The target is a HEAT repeat domain-containing protein from Pseudomonas, and the sequence shown may be just one domain of it.

Target sequence: MTCKNATLPEILELSPRLEDADPGVRRLALIELADLELPEALPLLVAALRGDPDPGVRGEAARLLEAWEEDAVVDALCAALADPVPAVADSAAQSLGELKEPAVGRRLLPW

The site takes in the target's N-terminus and the helical surface formed by N5 to E19, E40 to R50 and A72 to D75. The binder is a nanobody of 120 residues, numbered sequentially along its chain rather than by an antibody scheme.

Starting design: QVQLQESGGGLVQAGGSLRLSCAASGSLSSDYIVGWYRQAPGKQRELVAAISSDDDTYYANSVKGRFTISRDNAANTVYLQMNSLKPEDTAVYYCNVLELLRGLNYKRYWGQGTQVTVSS

The two are predicted to dock like this:
């Protein structure tokens, strides 16, 4: 990871947009970050799911994380099952259902 | 908890030079990137240059050959030397640290910005 950090300019160019006042700009930035398919972008996607004030952004983050099997991603999606906005919780549940790692089934909470 | 303070901005004529400083307080993990971003009125913020904790560097195409980023570990400070300045370089310049942490966590810190104005 460390030997390539300065060679990830795409993440550095996109990630400040996650602080834009416009939730549409934040949502598009998440999509573009996910399209890079770089594990180094995962903390940014997970942070949006955990704490973006806009449910559209949180829901998009939940959908984008379905491709990743890291324990911290699964934990974040499981926490999102309790999101106060049903559409976000539904997106998290759908993404958990798409994960194929054998241990994921044992980590799913009663939903 | 990291705090960033930029300095060194100001008014300069085209062709001139400025050196921006970003002084960091506090402790960083072993895995971070310091970046200089700029934002002109009505435009999107753009990455100008970056330097990692391993001294790998990046430059935007618009500034290559004119700007140099460097780090002084003893002073806990990152510099942006800006030569051959053009009116198009006019912007507020921001220092930023992206600190990567365990468990898919990160922290980002912004300075308050320093104005660079290049007159023709």
């Amino acid at each position: 990871m460390t030997c390539k950090n300065a060679t990830l300019p795409e993440i550095l160019e996109l990630s400040p947009r996650l602080e834009d006042a416009d939730p549409g700009v934040r949502r598009l930035a998440l999509i573009e970050l996910a399209d890079l398919e770089l594990p180094e972008a995962l903390p940014l996607l997970v942070a949006a799911l955990r704490g973006d004030p806009d449910p559209g952004v949180r829901g998009e983050a939940a959908r984008l994380l379905e491709a990743w099997e890291e324990d911290a991603v699964v934990d974040a999606l499981c926490a999102a099952l309790a999101d106060p906005v049903p559409a976000v919780a539904d997106s998290a549940a759908q993404s958990l259902g798409e994960l194929k790692e054998p241990a994921v089934g044992r980590r799913l909470l009663p939903w | 908890q990291v705090q960033l303070q930029e300095s060194g901005g100001g008014l300069v004529q085209a062709g001139g030079s400025l050196r921006l400083s970003c002084a960091a307080s506090g402790s960083l993990s072993s895995d971070y990137i310091v970046g200089w971003y700029r934002q002109a009125p009505g435009k999107q913020r753009e990455l100008v240059a970056a330097i990692s904790s391993d001294d790998d560097t990046y430059y935007a195409n618009s500034v290559k050959g004119r700007f140099t980023i460097s780090r002084d570990n003893a002073a806990n400070t990152v510099y942006l030397q800006m030569n051959s300045l053009k009116p198009e370089d006019t912007a507020v310049y921001y220092c930023n640290v992206l600190e990567l942490l365990r468990g898919l966590n990160y922290k980002r810190y912004w300075g308050q910005g320093t104005q660079v104005t290049v007159s023709s």

Every structure and binding outcome here comes from modelling the two proteins together, not from measurement.

## Variant 1: Y58L/L104I

The binder's Y58, in CDR2, rests on the target's P9, while L104, in CDR3, lies against L42, P43, V46 and A72. If Y58L/L104I were built, would it be expected to beat the starting design at binding?

Prediction: Probably not; it falls far short. No reliable binding pose emerges. Losing the ring against P9 or branching the side chain at 104 could be responsible, but the two cannot be separated.

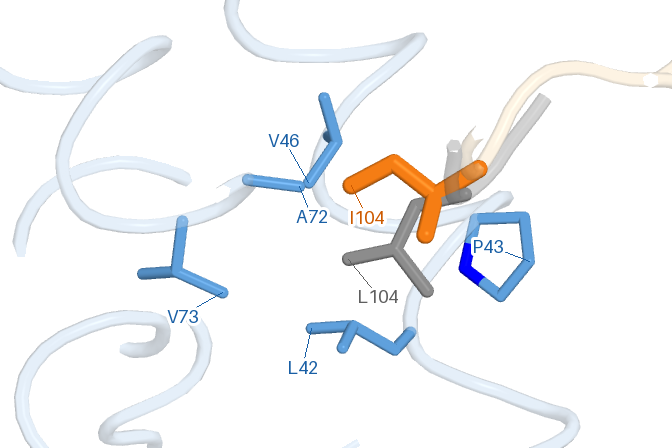
L104I beside the target's L42, P43, V46 and A72, with the old side chain gray, the new one orange and target residues blue. Each close-up shows one of several predicted models, with close polar atoms joined by dashes; the text goes by what most predictions agree on, which may be fewer bonds.

## Variant 2: R108S

The binder's R108, in CDR3, packs against and hydrogen-bonds to the target's S15, and forms a salt bridge with E19. Can R108S out-bind the starting design in the model?

Prediction: Yes, by a wide margin, and it becomes the best design so far. Serine hydrogen-bonds to E19, and the binder's L98 now packs on the target's L12. Removing arginine may let the surfaces settle together, outweighing the lost salt bridge.

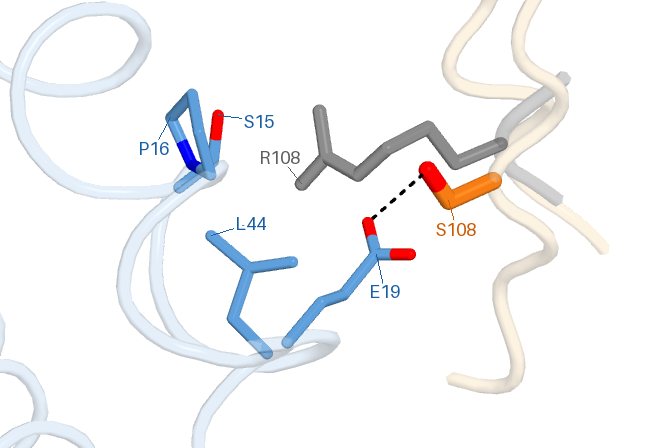
R108S beside the target's S15, P16 and E19.

## Variant 3: L98I

The binder's L98, in CDR3, sits against the target's L12. Would L98I likely compromise the binder's hold?

Prediction: Yes, the hold likely weakens, so L98 stays. Isoleucine only grazes L12 and S15. It is as hydrophobic as leucine but branches nearer the backbone, which suggests that shape matters here.

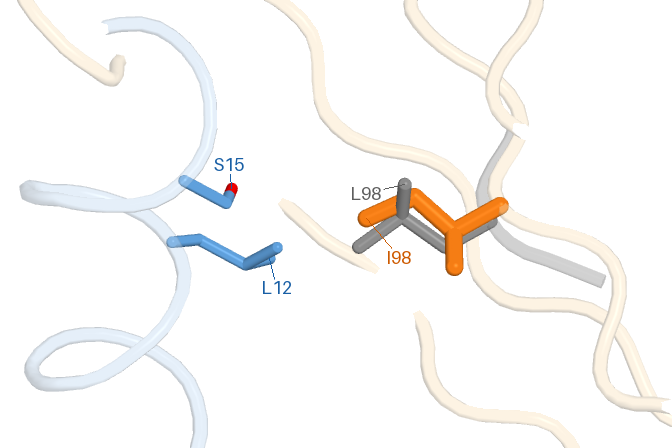
L98I beside the target's L12 and S15.

## Variant 4: L104Y/S108M

The binder's L104 covers the target's L42, P43, V46 and A72, and S108 hydrogen-bonds to E19. How is L104Y/S108M predicted to affect complex formation?

Prediction: It is about unaffected, and neither substitution is kept. Tyrosine covers the same patch and hydrogen-bonds through its backbone to R50, while methionine trades the bond to E19 for packing on S15, P16 and E19. Elsewhere, the binder's L47, S52 and N105 lose contact with E13, L8 and R50, respectively. Gains and losses may cancel.

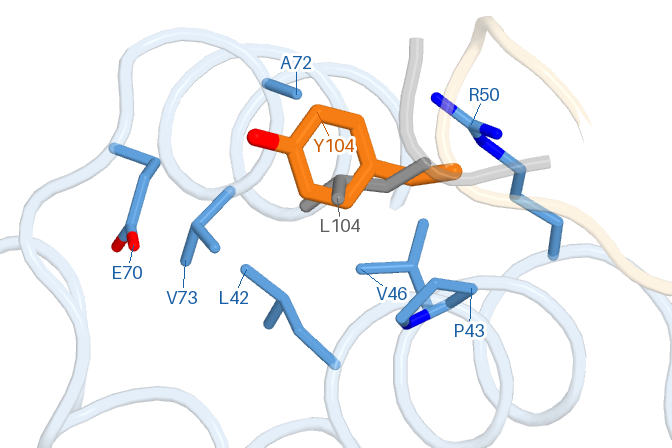
L104Y beside the target's L42, P43, V46, R50 and A72.

## Variant 5: Y106Q/S108G

The binder's Y106, in CDR3, lies on the target's P43, L44 and A47, and S108 bonds to E19. Assuming Y106Q/S108G were made, would it be expected to bind better than the best design so far?

Prediction: Probably not; it does far worse, with no dependable pose. Glutamine puts a polar group where a ring met nonpolar surface, and glycine has no hydroxyl to offer E19. Either change could be the cause.

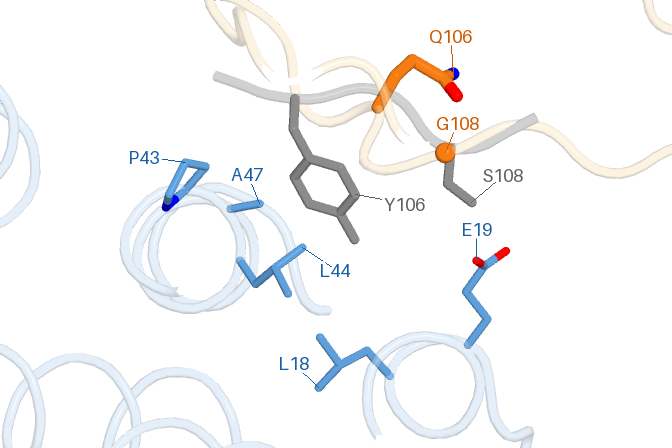
Y106Q/S108G laid onto the earlier design's pose, near the target's E19, P43, L44 and A47.

## Variant 6: L100D/L104S

In CDR3, the binder's L100 just brushes the target's P43, while L104 packs on L42, P43, V46 and A72. Can L100D/L104S out-bind the best design so far in the model?

Prediction: No, it falls short. Neither new residue keeps steady contact, and the pose shifts. The binder's Y37 picks up L12 and L101 picks up L44, but G103 and N105 lose their hydrogen bonds to R50. Short polar side chains probably cover this hydrophobic surface poorly.

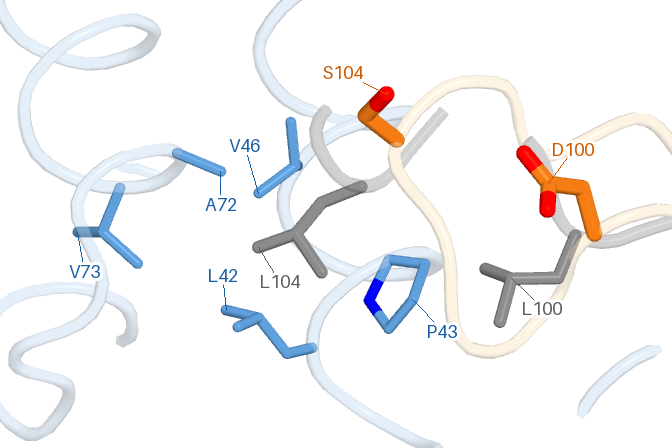
L100D/L104S near the target's L42, P43, V46 and A72.

## Variant 7: D55G

The binder's D55, in CDR2, makes no lasting contact with the target. Would D55G likely loosen the binder's grip?

Prediction: Unlikely; the grip stays about the same, and D55 is retained. Glycine makes no steady contact either, so this side chain appears to matter little.

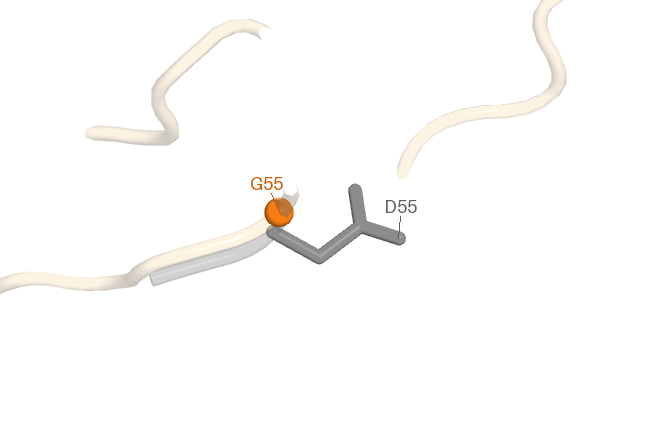
D55G, with no target residue close enough to be drawn.

## Variant 8: L104I/Y106V

The binder's L104 meets the target's L42, P43, V46 and A72, and Y106 meets P43, L44 and A47. What is the predicted effect of L104I/Y106V on complex formation?

Prediction: It is strongly disfavoured. Isoleucine keeps leucine's partners, but valine no longer reaches A47. The binder's S52 also leaves L8, and L98 leaves L12. Losing the ring may unsettle the fit, although L104I appears in variant 1 as well and could share the blame.

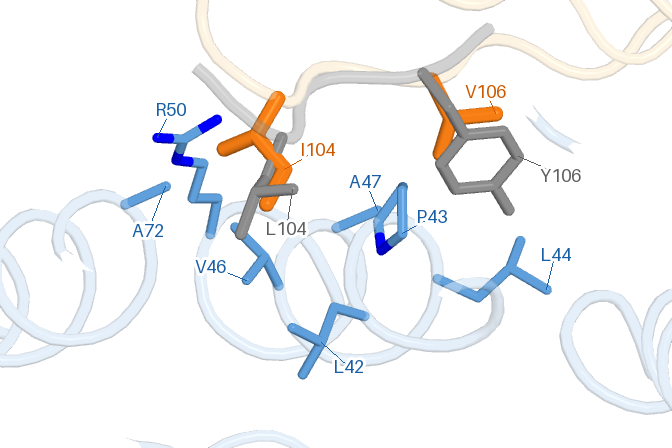
L104I/Y106V beside the target's L42, P43, L44, V46, A47 and A72.

## Variant 9: L100F/R102P

The binder's L100 only skims the target's P43, and R102, also in CDR3, has no steady partner. If L100F/R102P were built, would it be expected to bind better than the best design so far?

Prediction: Most likely, yes, and both substitutions carry forward. Phenylalanine packs on C3 and P43, and the binder's Y37 gains packing on L12. Proline has no steady target contact. The ring may fill spare room and proline may stiffen the loop, but neither is tested alone.

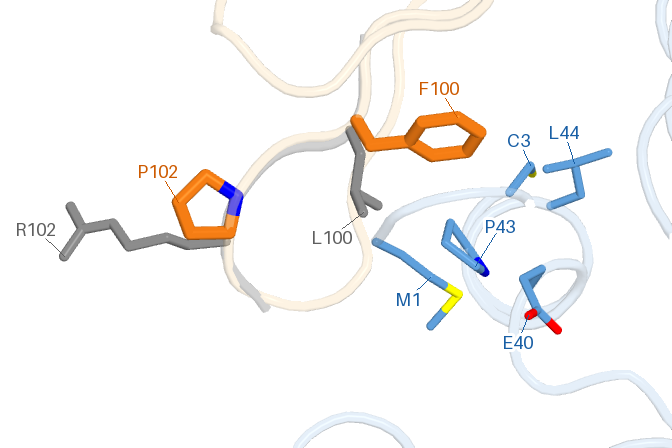
L100F/R102P near the target's M1, C3, P43 and L44.

## Variant 10: G35K

The binder's G35, in CDR1, makes only glancing contact with the target's L12. In the model, can G35K bind more tightly than the best design so far?

Prediction: No, it falls far behind, and no convincing pose is found. There is probably too little room by L12 for a long side chain, and burying a charge there would add to the cost.

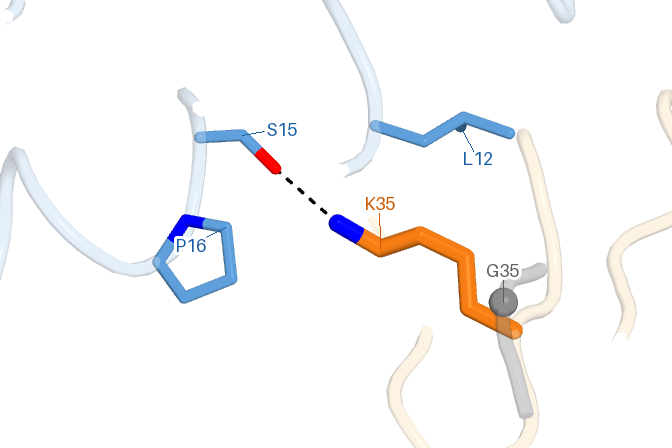
G35K beside the target's L12, S15 and P16.

## Variant 11: G103E/N105Y

In CDR3, the binder's G103 hydrogen-bonds through its backbone to the target's R50, and N105 also bonds to R50. Would G103E/N105Y likely compromise the hold?

Prediction: Unlikely; the hold probably tightens, making this the best design so far. Glutamate keeps the backbone bond, although it sits near the like-charged D75. Tyrosine packs on R50, and the binder's D56 gains contact with K4. A ring against arginine may be worth more than asparagine's hydrogen bond, but the gain belongs to the pair.

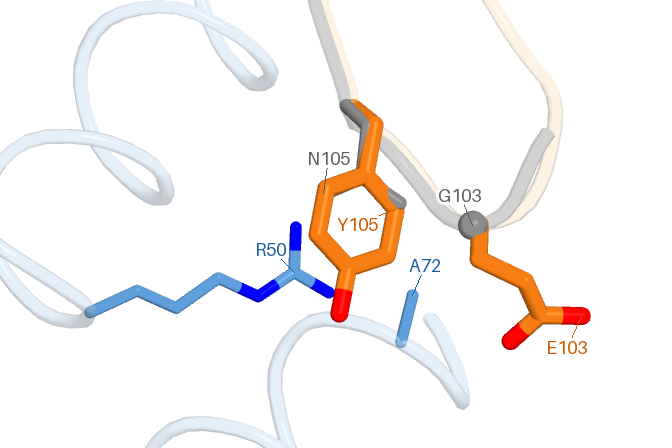
G103E/N105Y beside the target's R50 and A72.

## Variant 12: L98T/E103I

The binder's L98 packs on the target's L12, and E103 bonds through its backbone to R50 while lying near D75. How is L98T/E103I predicted to change complex formation?

Prediction: It is heavily disfavoured. Isoleucine preserves the backbone bond and removes the like charge, but threonine hardly reaches L12, and the binder's Y58 loses L8. The echo of L98I makes position 98 a suspect, though E103I may contribute.

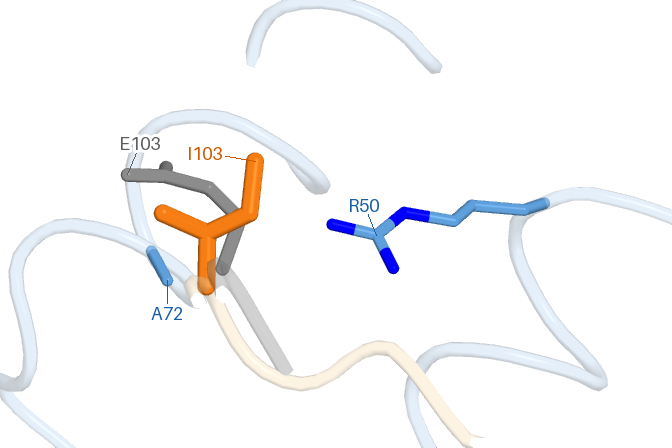
E103I beside the target's R50 and A72.

## Variant 13: D54E

The binder's D54, in CDR2, rests against the target's T2. Assuming D54E were made, would it be expected to out-bind the best design so far?

Prediction: Probably not; they are about even, and D54 stays. Glutamate keeps both the charge and the contact with T2, so its extra length seems to add nothing.

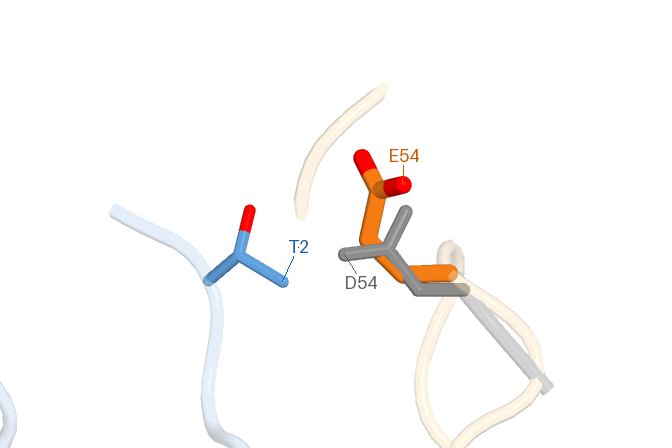
D54E beside the target's T2.

## Variant 14: S108H

The binder's S108 hydrogen-bonds to the target's E19. Can S108H surpass the best design so far in modelled binding?

Prediction: No, it is much weaker. Histidine still bonds to E19 and packs on S15 and E19, but the binder's L98 loses L12, a contact also missing with arginine at 108. A rigid ring may prop the surfaces apart. Size alone seems not to explain it, since flexible methionine was tolerated alongside L104Y.

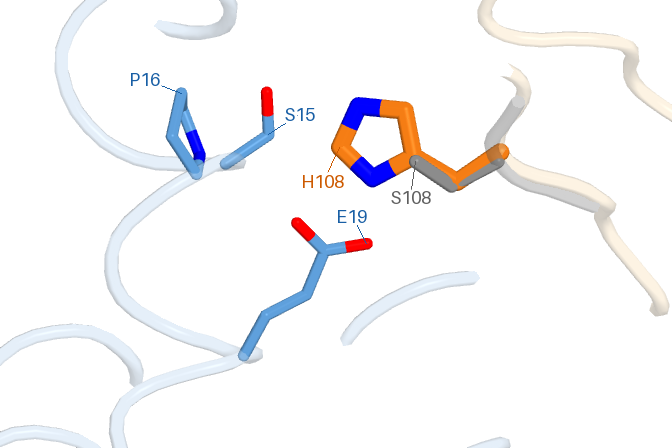
S108H beside the target's S15, P16 and E19.

## Variant 15: E103Y

The binder's E103 has a backbone bond to the target's R50 and a charge close to D75. Would E103Y likely weaken the hold?

Prediction: Unlikely; the hold is about unchanged, and E103 is retained. Tyrosine keeps the backbone bond, packs on D71, A72 and D75, and hydrogen-bonds to D75. The binder's T57 adds a backbone bond to N5, while L104 loses V46. That loss may offset the gains, but the contacts do not clearly explain the tie.

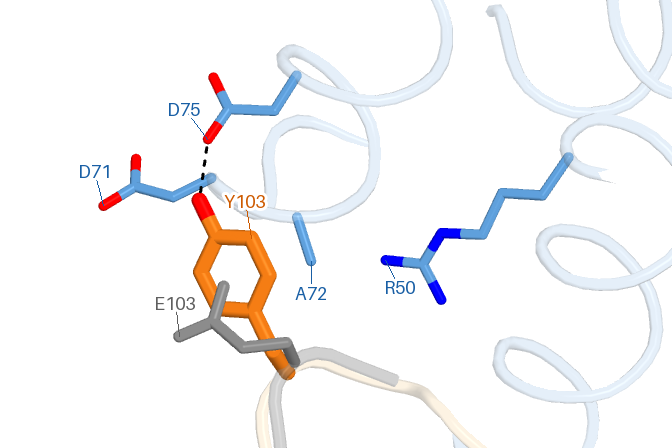
E103Y beside the target's R50, D71, A72 and D75.

## Variant 16: G35Y/D54L

The binder's G35 lightly touches the target's L12, and D54 packs on T2. What is G35Y/D54L predicted to do to complex formation?

Prediction: It is strongly disfavoured. Tyrosine packs on L12 and P16 and hydrogen-bonds to S15, while leucine loses T2. The binder's A50 and Y58 gain L12 and D56 gains L8, but I33 loses L8, L47 loses P9, and Y37 loses its bond to the L12 backbone. As with G35K, bulk at 35 probably disrupts the fit, though D54L may add to the damage.

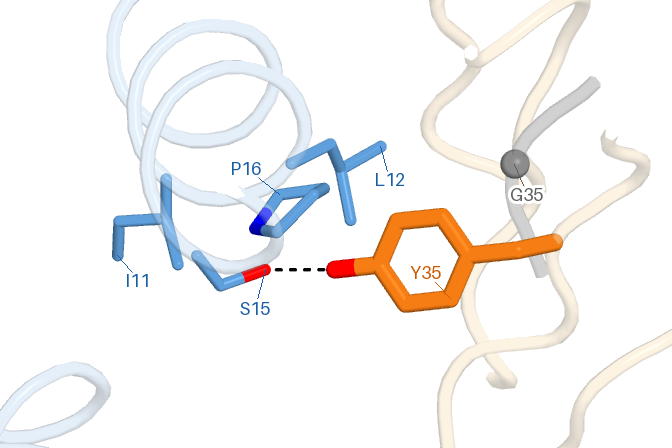
G35Y beside the target's I11, L12, S15 and P16.

## The overall best design

The best design is variant 11, which carries L100F/R102P/G103E/N105Y/R108S, all in CDR3. It is predicted to bind far better than the starting design, with a confidently modelled interface.

Final sequence: QVQLQESGGGLVQAGGSLRLSCAASGSLSSDYIVGWYRQAPGKQRELVAAISSDDDTYYANSVKGRFTISRDNAANTVYLQMNSLKPEDTAVYYCNVLEFLPELYYKSYWGQGTQVTVSS

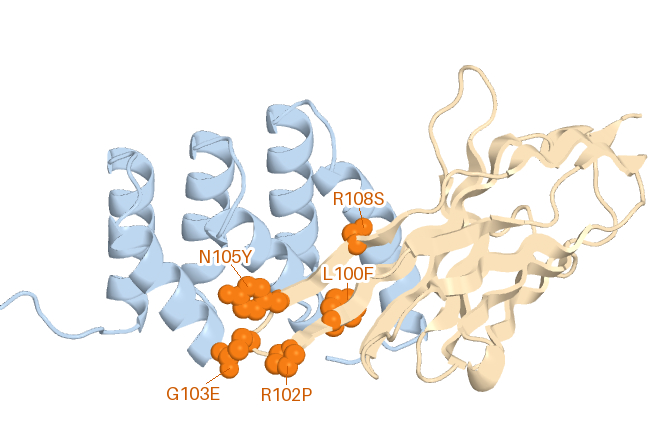
The whole final complex, with the target pale blue, the binder pale orange and the side chains that differ from the start shown as orange spheres.

## What this target wants

The predictions favour close hydrophobic packing around the target's L12, supplied by the binder's I33, Y37, L47 and L98, with Y37 also bonding to its backbone. They favour leucine at 98 over isoleucine or threonine, and glycine at 35 over bulky replacements.

On the target's surface from L42 to A47, they favour substantial nonpolar or aromatic side chains: F100, L104 and Y106. Tyrosine at 104 is tolerated alongside S108M, whereas every variant with a polar or beta-branched replacement at these positions does worse, always as part of a pair.

At the target's R50, the favoured arrangement is backbone hydrogen bonding from 103 and 104 with tyrosine packing from 105. At E19, it is serine at 108 beside the framework's W110, with arginine and histidine at 108 best avoided. Conservative change at 54, glycine at 55 and tyrosine at 103 make little predicted difference. Overall, the predictions favour preserving the fit around L12 over adding contacts that disturb it.